The target was a transcriptional regulator, possibly a single domain of it.

Target sequence: MNPKIPTLTKAEEQVMQYLWTVKKGFLKDILEQFSTPKPHTNTVSTILKILIEKGYVNYTLQGRQHEYFPLISQKQYSGKSLSGLVENYFSGSYKNAVSFLVEKNELTVEDLELLLHELKNKR

Starting antibody Fv, numbered sequentially along each chain: VH: EVQLVESGGGLVQPGGSLRLSCVASGFTIRKYEMNWVRQAPGKGLEWLSYIIPGGTFAYYADSVKGRFTISRDNAKNSMYLQMNSLRAEDTAVYYCVRFPLPFYLSSSSQILVSWGQGTLVTVSS VL: DIVMTQSPLSLPVTPGEPASISCRSSQSLLNLGNNYLDWYLQKPGQSPQLLIYLASNRASGVPDRFSGSGSGTDFTLKISRVEAEDVGVYYCMQNLQQSTFGQGTRLEIK

The predicted pose of the binder on its target:
């Protein structure tokens, strides 16, 4: 399974939110998302380098400029995927998540059998 | 004048639910991270949750994760805290708070930091 | 989570004398040239109010007898001459990641 997504600082998260908004863009497109006073160009480029190292961002070359794009979607970061929900609320344990739902009568053994049959038939 | 006004507190039984509201005036919450912080009687401050300006990501303290849900409605200049499965230890004054974003700290920090007056939630049988 | 530890938790002070409050974080708060550490004062019956931001900057309207210092994991709030209006609970808070508060330091006049 994929390793845990590295934790972001609030500054790194802010740059990611702007990149998710523009979907892809050059440094100037990300800078335009900031309210005045805008940060220095070097500050944002340093954060983008950190985000590349953390596996959140990559880029393509468009002429001499880097066009940045997210590698981790906003939904993945927010934990709305099943793996994110398990990580955030059950410490990465799918067994604990399923056990909790069964203990709360929110999921029955019959439900699990139906889900298993559906998974085996899915292409 | 900048104000945050909480409402929706009250007495609720353990296991119950309650929804808190926070209405901002004097600024628009659209560009700001918004936060909930609580303080149990005679105790210290405990941060609970924040929600980013776009409303698509929220983060929660371990003590409330899975039970509380923060949301915002930028059109109504409002933020909410849905509290489910309430426990006696959730008894506290709940504050709506604006903390500054990192890149805007060069401005006057008093303009960028705002606390509401708080709303009391009592969870008791 | 970043744990914030304050000392002392109770601080009786004679008016006119200095006071000092320590705050220690479990991780460095230094990021991109700034220390993301704020100090708040909660006076009796009031909401918290900002005193110091980014470790050392006084918020608007805060008297110059208040000063903040430190970097990385160790931070200090100093009051050069305590006045009666300084009574309350002082909290340090980190805002590098999801905010966390110290336990609070209750300053009392003795």
């Amino acid at each position: 399974m994929n390793p845990k997504i590295p934790t972001l600082t609030k500054a790194e998260e802010q740059v990611m939110q702007y990149l998710w908004t523009v979907k892809k863009g050059f440094l100037k497109d990300i800078l335009e998302q900031f309210s005045t006073p805008k940060p220095h160009t070097n500050t944002v480029s340093t954060i983008l380098k950190i985000l590349i190292e953390k596996g959140y961002v990559n880029y393509t070359l468009q002429g001499r400029q880097h066009e940045y794009f997210p590698l981790i979607s906003q939904k993945q970061y927010s934990g709305k995927s099943l793996s994110g929900l398990v990580e955030n609320y059950f410490s990465g344990s799918y067994k604990n998540a399923v056990s909790f739902l069964v203990e709360k009568n929110e999921l029955t053994v019959e439900d699990l059998e139906l889900l298993l049959h559906e998974l085996k038939n899915k292409r | 004048e900048v104000q945050l006004v909480e409402s929706g507190g009250g007495l609720v039984q353990p296991g119950g639910s309650l929804r808190l509201s926070c209405v901002a005036s004097g600024f628009t919450i659209r560009k700001y991270e918004m936060n909930w912080v609580r303080q149990a009687p005679g105790k210290g401050l405990e941060w609970l949750s924040y929600i980013i300006p776009g409303g698509t990501f929220a983060y929660y303290a371990d003590s409330v994760k899975g039970r509380f849900t923060i949301s915002r409605d930028n059109a109504k200049n409002s933020m909410y805290l849905q509290m489910n499965s309430l426990r006696a230890e959730d008894t506290a004054v709940y504050y709506c708070v604006r903390f500054p974003l990192p890149f805007y700290l060069s401005s006057s920090s008093q303009i960028l930091v705002s606390w509401g007056q708080g709303t009391l939630v009592t969870v008791s049988s | 989570d970043i744990v914030m530890t304050q000392s002392p938790l109770s601080l009786p002070v004679t008016p006119g004398e200095p006071a000092s409050i320590s705050c220690r974080s479990s991780q460095s708060l230094l990021n991109l040239g700034n220390n993301y550490l704020d100090w708040y004062l909660q006076k009796p019956g009031q909401s918290p109010q900002l005193l110091i931001y980014l470790a050392s900057n006084r918020a608007s309207g805060v008297p110059d007898r208040f000063s903040g210092s430190g970097s990385g994991t160790d931070f200090t709030l100093k009051i050069s001459r305590v006045e009666a209006e300084d009574v309350g609970v002082y909290y340090c808070m980190q805002n590098l990641q999801q905010s966390t508060f110290g336990q609070g330091t209750r300053l009392e006049i003795k």

All structures and binding changes here were computed for each variant, and none was measured.

Predicted binding verdict on light Asn31→Tyr/Leu32→Ile: greatly improved. Light Asn31 had only grazed target Thr9, whereas tyrosine lay against Thr9, Glu12 and Ile50 and hydrogen-bonded to Glu12. Light Ile32 kept leucine's contact with target Ile47 and added Thr46. The pair probably covered this partly hydrophobic, partly polar surface more fully, though neither swap could be credited alone. This variant became the running best.

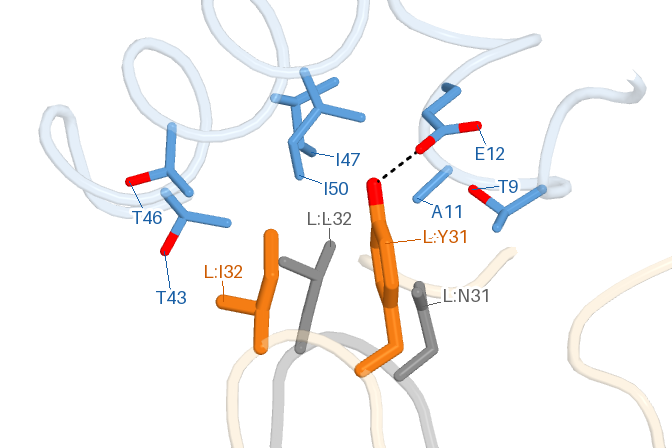
Light Asn31→Tyr/Leu32→Ile near target Thr9, Glu12, Thr46, Ile47 and Ile50, with old side chains gray, new ones orange and target residues blue. Throughout, dashed lines are the polar contacts of just the one model drawn; some don't hold up in repeat predictions, and the text doesn't count them.

Light Tyr31→Phe/Asn95→Ala was flagged for a large predicted loss of affinity. The swaps removed the groups that had hydrogen-bonded to target Glu12 and Lys10, respectively. The variant could not be placed reliably on the target, so its new contacts were unknown. Losing both polar anchors was a plausible cause, and it was dropped.

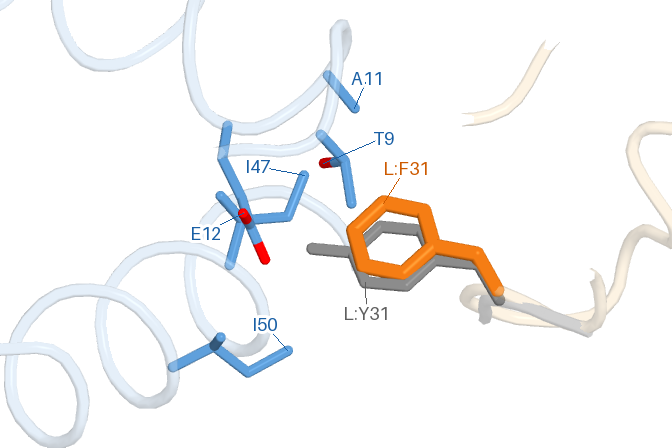
Light Tyr31→Phe, laid onto the earlier design's pose, near target Thr9, Glu12 and Ile50.

Variant heavy Phe57→Leu/light Tyr31→Gln behaved in the model much like the running best. Heavy Leu57 preserved the contacts with target Tyr77 and Ser78 and also reached Glu13. Light Gln31 gave up target Ile50 but hydrogen-bonded to Thr9 and Glu12. Neither position seemed to require an aromatic ring, although opposing effects could have cancelled. The running best stayed as it was.

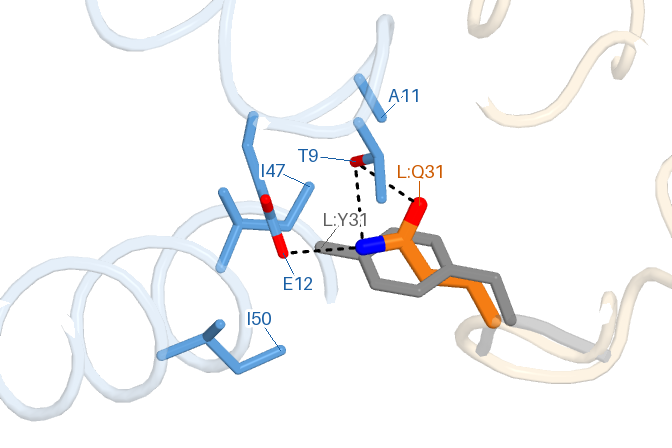
Light Tyr31→Gln near target Thr9, Glu12 and Ile50.

For heavy Phe57→Lys, the computed verdict was weaker binding. Lysine still lay along target Tyr77 and Ser78 and hydrogen-bonded to the Tyr77 backbone, while heavy Lys31 gained a bond to target Ser35. These additions apparently did not repay the cost of putting a flexible, charged side chain where a hydrophobic ring had been. The swap was not kept.

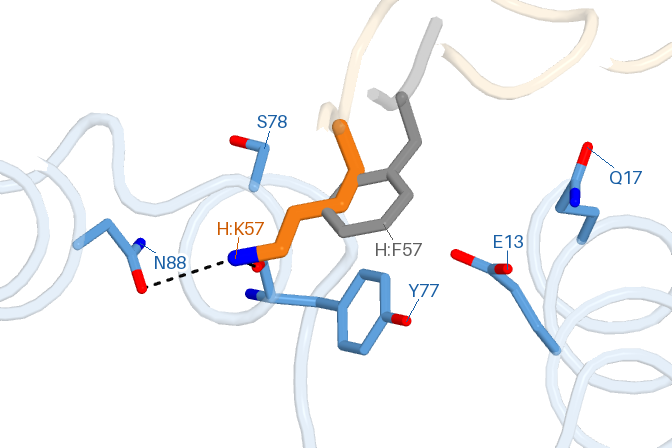
Heavy Phe57→Lys near target Tyr77 and Ser78.

Light Tyr31→Ala drew a flag for a probable steep drop in affinity, as modelled. Alanine made no lasting contact where tyrosine had spanned target Thr9, Glu12 and Ile50, and neighbouring light Ile32 lost target Thr46. A methyl group was presumably too short to reach the surface or help hold this part of CDR-L1 against it. Tyrosine stayed.

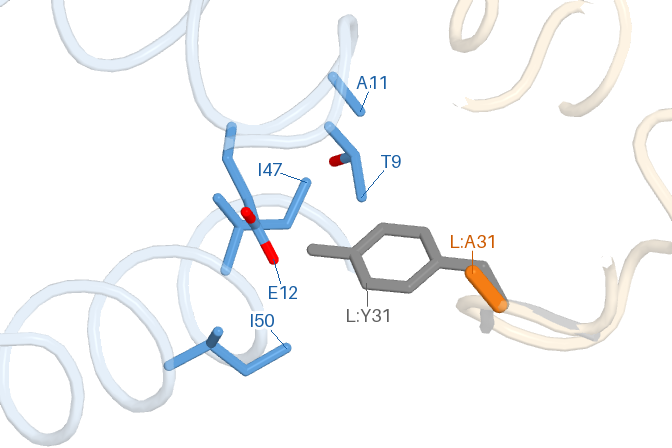
Light Tyr31→Ala near target Thr9, Glu12 and Ile50.

Variant light Tyr31→Phe was predicted to be a compromised binder. The ring retained target Thr9, Glu12 and Ile50 and added Ala11 and Ile47, but without a hydroxyl it could not hydrogen-bond to Glu12. Wider nonpolar contact apparently did not replace that bond, and the swap was dropped. The decline was smaller than when light Asn95→Ala had accompanied it, suggesting that light Asn95 also contributed.

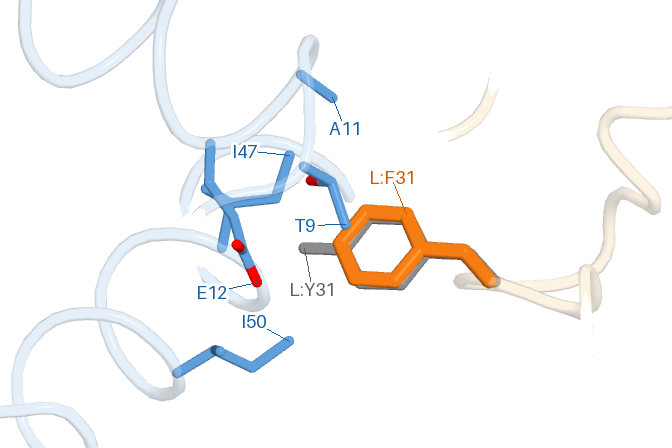
Light Tyr31→Phe near target Thr9, Ala11, Glu12, Ile47 and Ile50.

The modelled binding verdict on heavy Phe57→Trp was steady. The larger ring kept target Tyr77 and Ser78 and extended to Gln17 and Gln74, while heavy Thr56 lost its hydrogen bond to Gln74. The site seemed to have room for a bigger hydrophobic group without rewarding it, so phenylalanine remained.

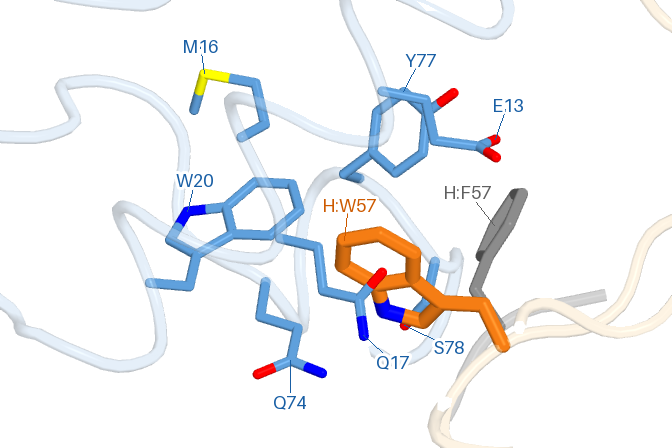
Heavy Phe57→Trp near target Gln17, Gln74, Tyr77 and Ser78.

The flag on heavy Tyr50→Asp was a severe loss of predicted affinity. This CDR-H2 tyrosine had rested against target Lys10 and hydrogen-bonded to Glu13, and aspartate held neither. The binder shifted, separating heavy Thr56 from its bond with target Gln74 and heavy Phe57 from target Ser78. A short acid probably could not span the gap and would be a poor partner for Glu13 in any case. It was discarded.

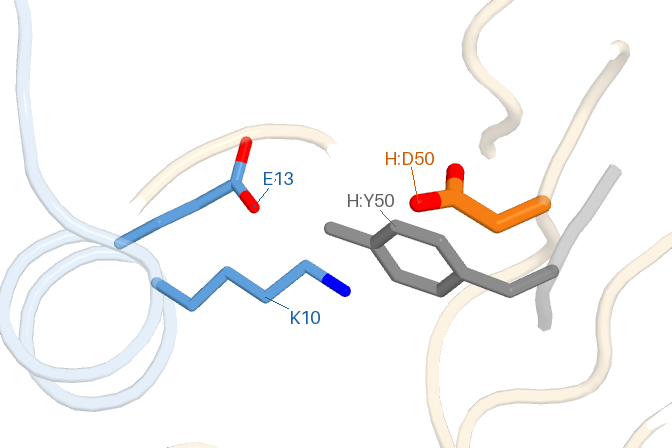
Heavy Tyr50→Asp near target Lys10 and Glu13.

Variant light Tyr31→Glu behaved computationally as an equivalent of the running best. Glutamate touched and hydrogen-bonded to target Thr9, but lost tyrosine's contact with Ile50 and bond to Glu12, and brought a like charge close to Glu12. The Thr9 bond may have compensated, though the contacts did not fully explain why the repulsion was tolerated. Tyrosine was retained.

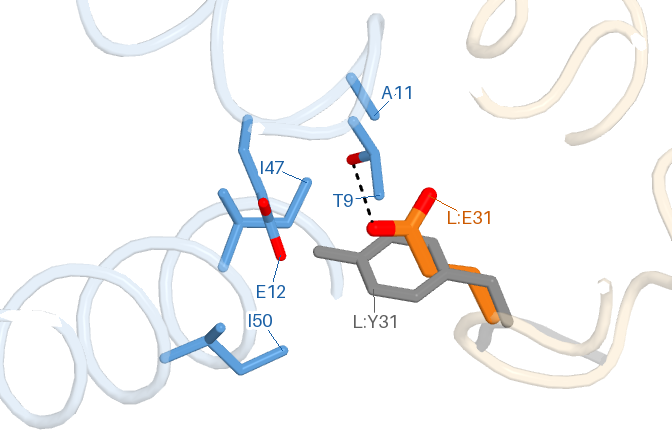
Light Tyr31→Glu near target Thr9, Glu12 and Ile50.

Predicted binding was steady with light Gln98→Arg/Ser99→Thr. Both original CDR-L3 residues had only brushed target Lys10. Arginine did the same, whereas threonine hydrogen-bonded to it, and heavy Thr56 lost its bond to target Gln74. Another partner for an already well-surrounded lysine may have added little. Neither swap was carried forward.

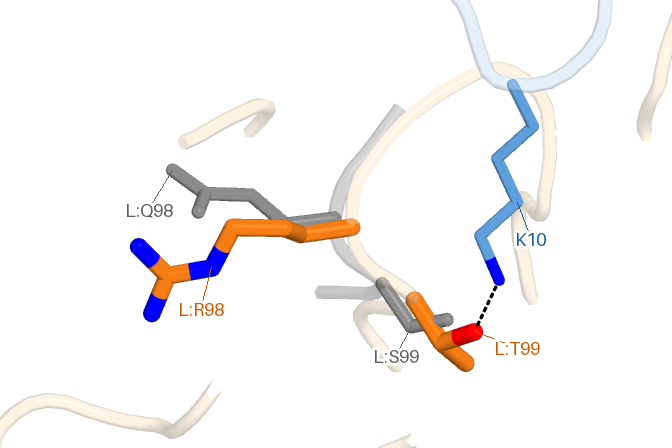
Light Gln98→Arg/Ser99→Thr near target Lys10.

Light Tyr31→Val was flagged for a major fall in computed affinity. No dependable bound arrangement emerged, leaving no new contacts to compare. Valine, short and nonpolar like alanine, probably could neither reach across target Thr9 and Ile50 nor replace the hydrogen bond to Glu12. The running best was unchanged.

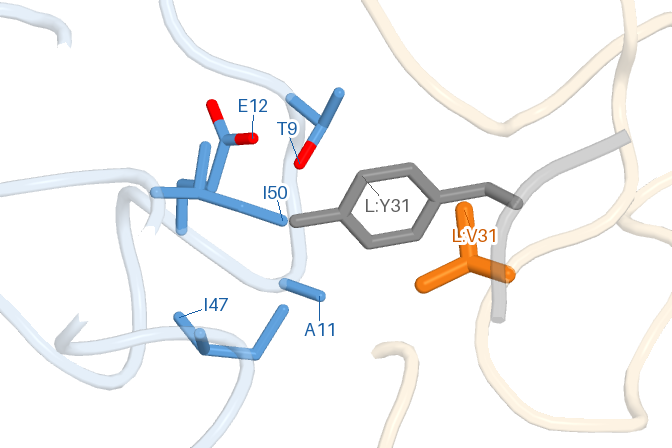
Light Tyr31→Val near target Thr9, Glu12 and Ile50.

Variant heavy Phe57→Lys/light Tyr31→Ala was modelled as a badly compromised binder. It removed the rings that had met target Tyr77 and Ser78 on the heavy side and Thr9, Glu12 and Ile50 on the light side, and its placement was too uncertain to interpret. Each swap had been unfavorable alone, and neither rescued the other. The pair was dropped.

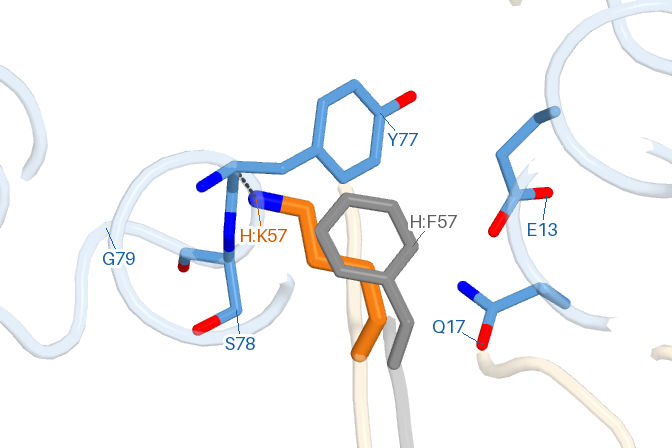
Heavy Phe57→Lys near target Tyr77 and Ser78.

The computed binding verdict on heavy Phe103→Ile/Leu105→Pro was improved. In CDR-H3, isoleucine kept phenylalanine's contacts with target Ala11, Gln14, Phe34, Pro39 and Ile47, losing only Thr43. Proline met target Pro37, where leucine had found no stable partner. Heavy Pro102 also reached target Gln14, and heavy Ser106 hydrogen-bonded to the backbone of target Lys38. The pair may have settled CDR-H3 more closely against the target's loop, though their separate roles were unresolved. This variant became the running best.

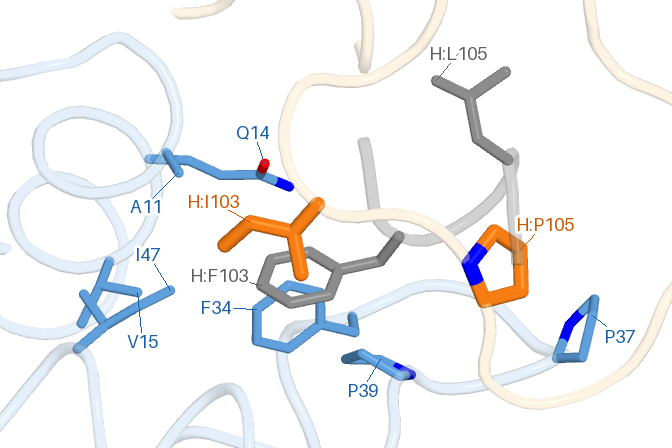
Heavy Phe103→Ile/Leu105→Pro near target Ala11, Gln14, Phe34, Pro37, Pro39 and Ile47.

Heavy Thr56→Val was flagged as a possible no-op for predicted affinity. Valine has threonine's shape without its hydroxyl, so the hydrogen bond to target Gln74 gave way to a faint contact. Heavy Tyr59 meanwhile came against target Glu13. The Gln74 bond looked dispensable, consistent with its loss in earlier neutral variants, but threonine stayed.

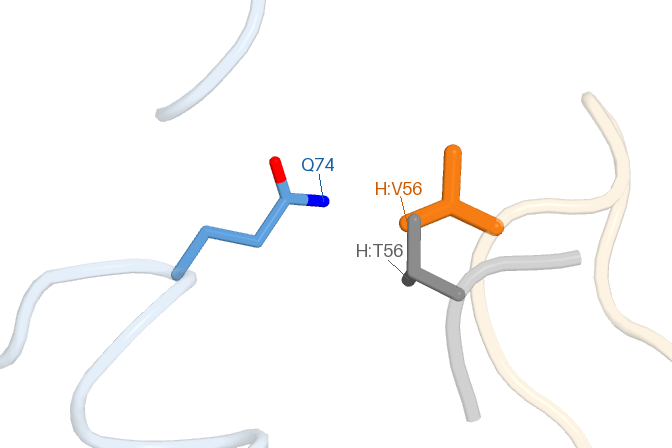
Heavy Thr56→Val near target Gln74.

Variant light Tyr31→Met behaved as a weaker binder in the prediction. Methionine reached target Thr9, Ala11 and Glu12 but lost Ile50 and the hydrogen bond to Glu12. Heavy Tyr59 gained contact with target Glu13. As with phenylalanine, reach without a good hydrogen-bonding group seemed insufficient, and the swap was not kept.

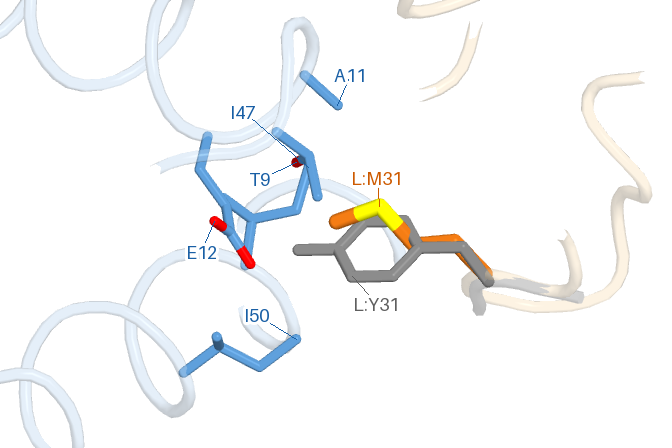
Light Tyr31→Met near target Thr9, Ala11, Glu12 and Ile50.

For heavy Leu101→Pro, the verdict was improved predicted binding. Leucine had no persistent target contact in the running best, and proline made none either, although heavy Tyr59 gained contacts with target Glu13 and Tyr77. Local contacts therefore did not explain the result. Proline restricts the backbone and may have held CDR-H3 in a suitable shape. The variant became the running best.

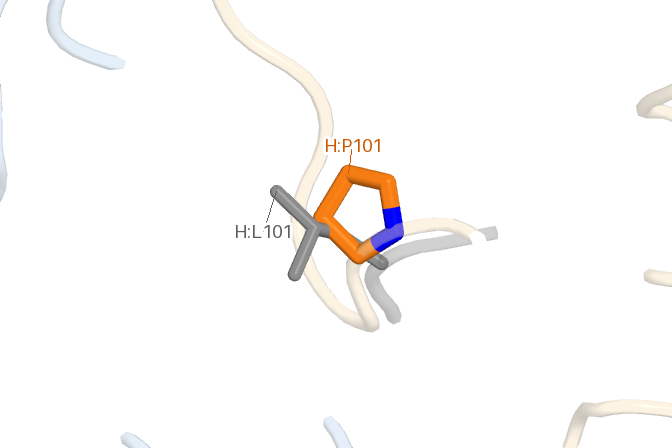
Heavy Leu101→Pro, with no target residue close enough to be drawn.

Heavy Glu33→Tyr was flagged for a large loss of modelled affinity. This CDR-H1 glutamate had formed a salt bridge with target Lys10, whereas tyrosine only skimmed Lys10, Glu13 and Gln14. Heavy Tyr59 also lost target Glu13 and Tyr77. A bulky neutral ring apparently could not substitute for the charge pair, so glutamate stayed.

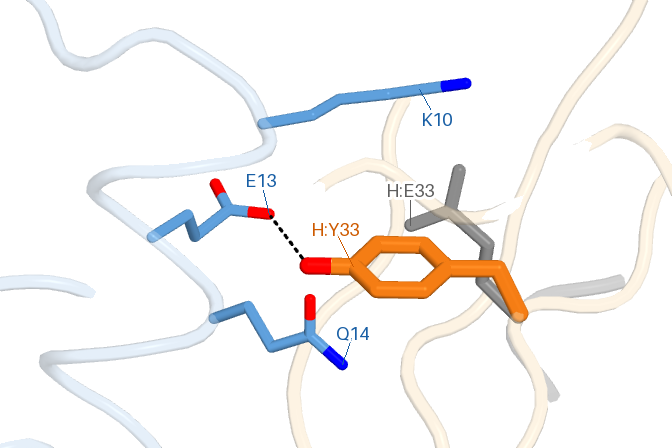
Heavy Glu33→Tyr near target Lys10, Glu13 and Gln14.

The overall best design carried light Asn31→Tyr/Leu32→Ile and heavy Leu101→Pro/Phe103→Ile/Leu105→Pro. It was predicted to bind far better than the start, with a confidently modelled interface.

Final sequence: VH: EVQLVESGGGLVQPGGSLRLSCVASGFTIRKYEMNWVRQAPGKGLEWLSYIIPGGTFAYYADSVKGRFTISRDNAKNSMYLQMNSLRAEDTAVYYCVRFPPPIYPSSSSQILVSWGQGTLVTVSS VL: DIVMTQSPLSLPVTPGEPASISCRSSQSLLYIGNNYLDWYLQKPGQSPQLLIYLASNRASGVPDRFSGSGSGTDFTLKISRVEAEDVGVYYCMQNLQQSTFGQGTRLEIK

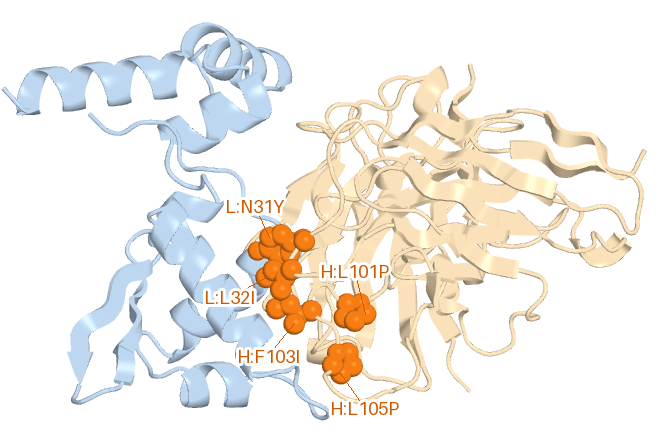
The whole final complex, with the target pale blue, the binder pale orange and the side chains that differ from the start as orange spheres.

Overall, the predictions favored a binder that surrounded target Lys10, with an acid at heavy 33 for the salt bridge and a tyrosine at heavy 50 that also bonded to target Glu13. Light Asn95, Ser99 and the backbone of Leu96 supplied further hydrogen bonds to that lysine. At light 31, they favored a long side chain with a polar tip able to bond to target Thr9 or Glu12. Tyrosine served, as did glutamate and, in a paired swap, glutamine. Light Ile32 covered target Thr46, Ile47 and Ile50 beside it.

Heavy 57 suited a sizeable hydrophobic residue against target Tyr77 and Ser78, while heavy 56 did not appear to need its hydroxyl. In CDR-H3, the predictions favored proline at heavy 101 and the pairing of heavy Ile103, against target Phe34, Pro39 and Ile47, with heavy Pro105, against target Pro37. They argued against short or purely nonpolar residues at light 31, lysine at heavy 57, aspartate at heavy 50 and trading the charge at heavy 33 for a ring.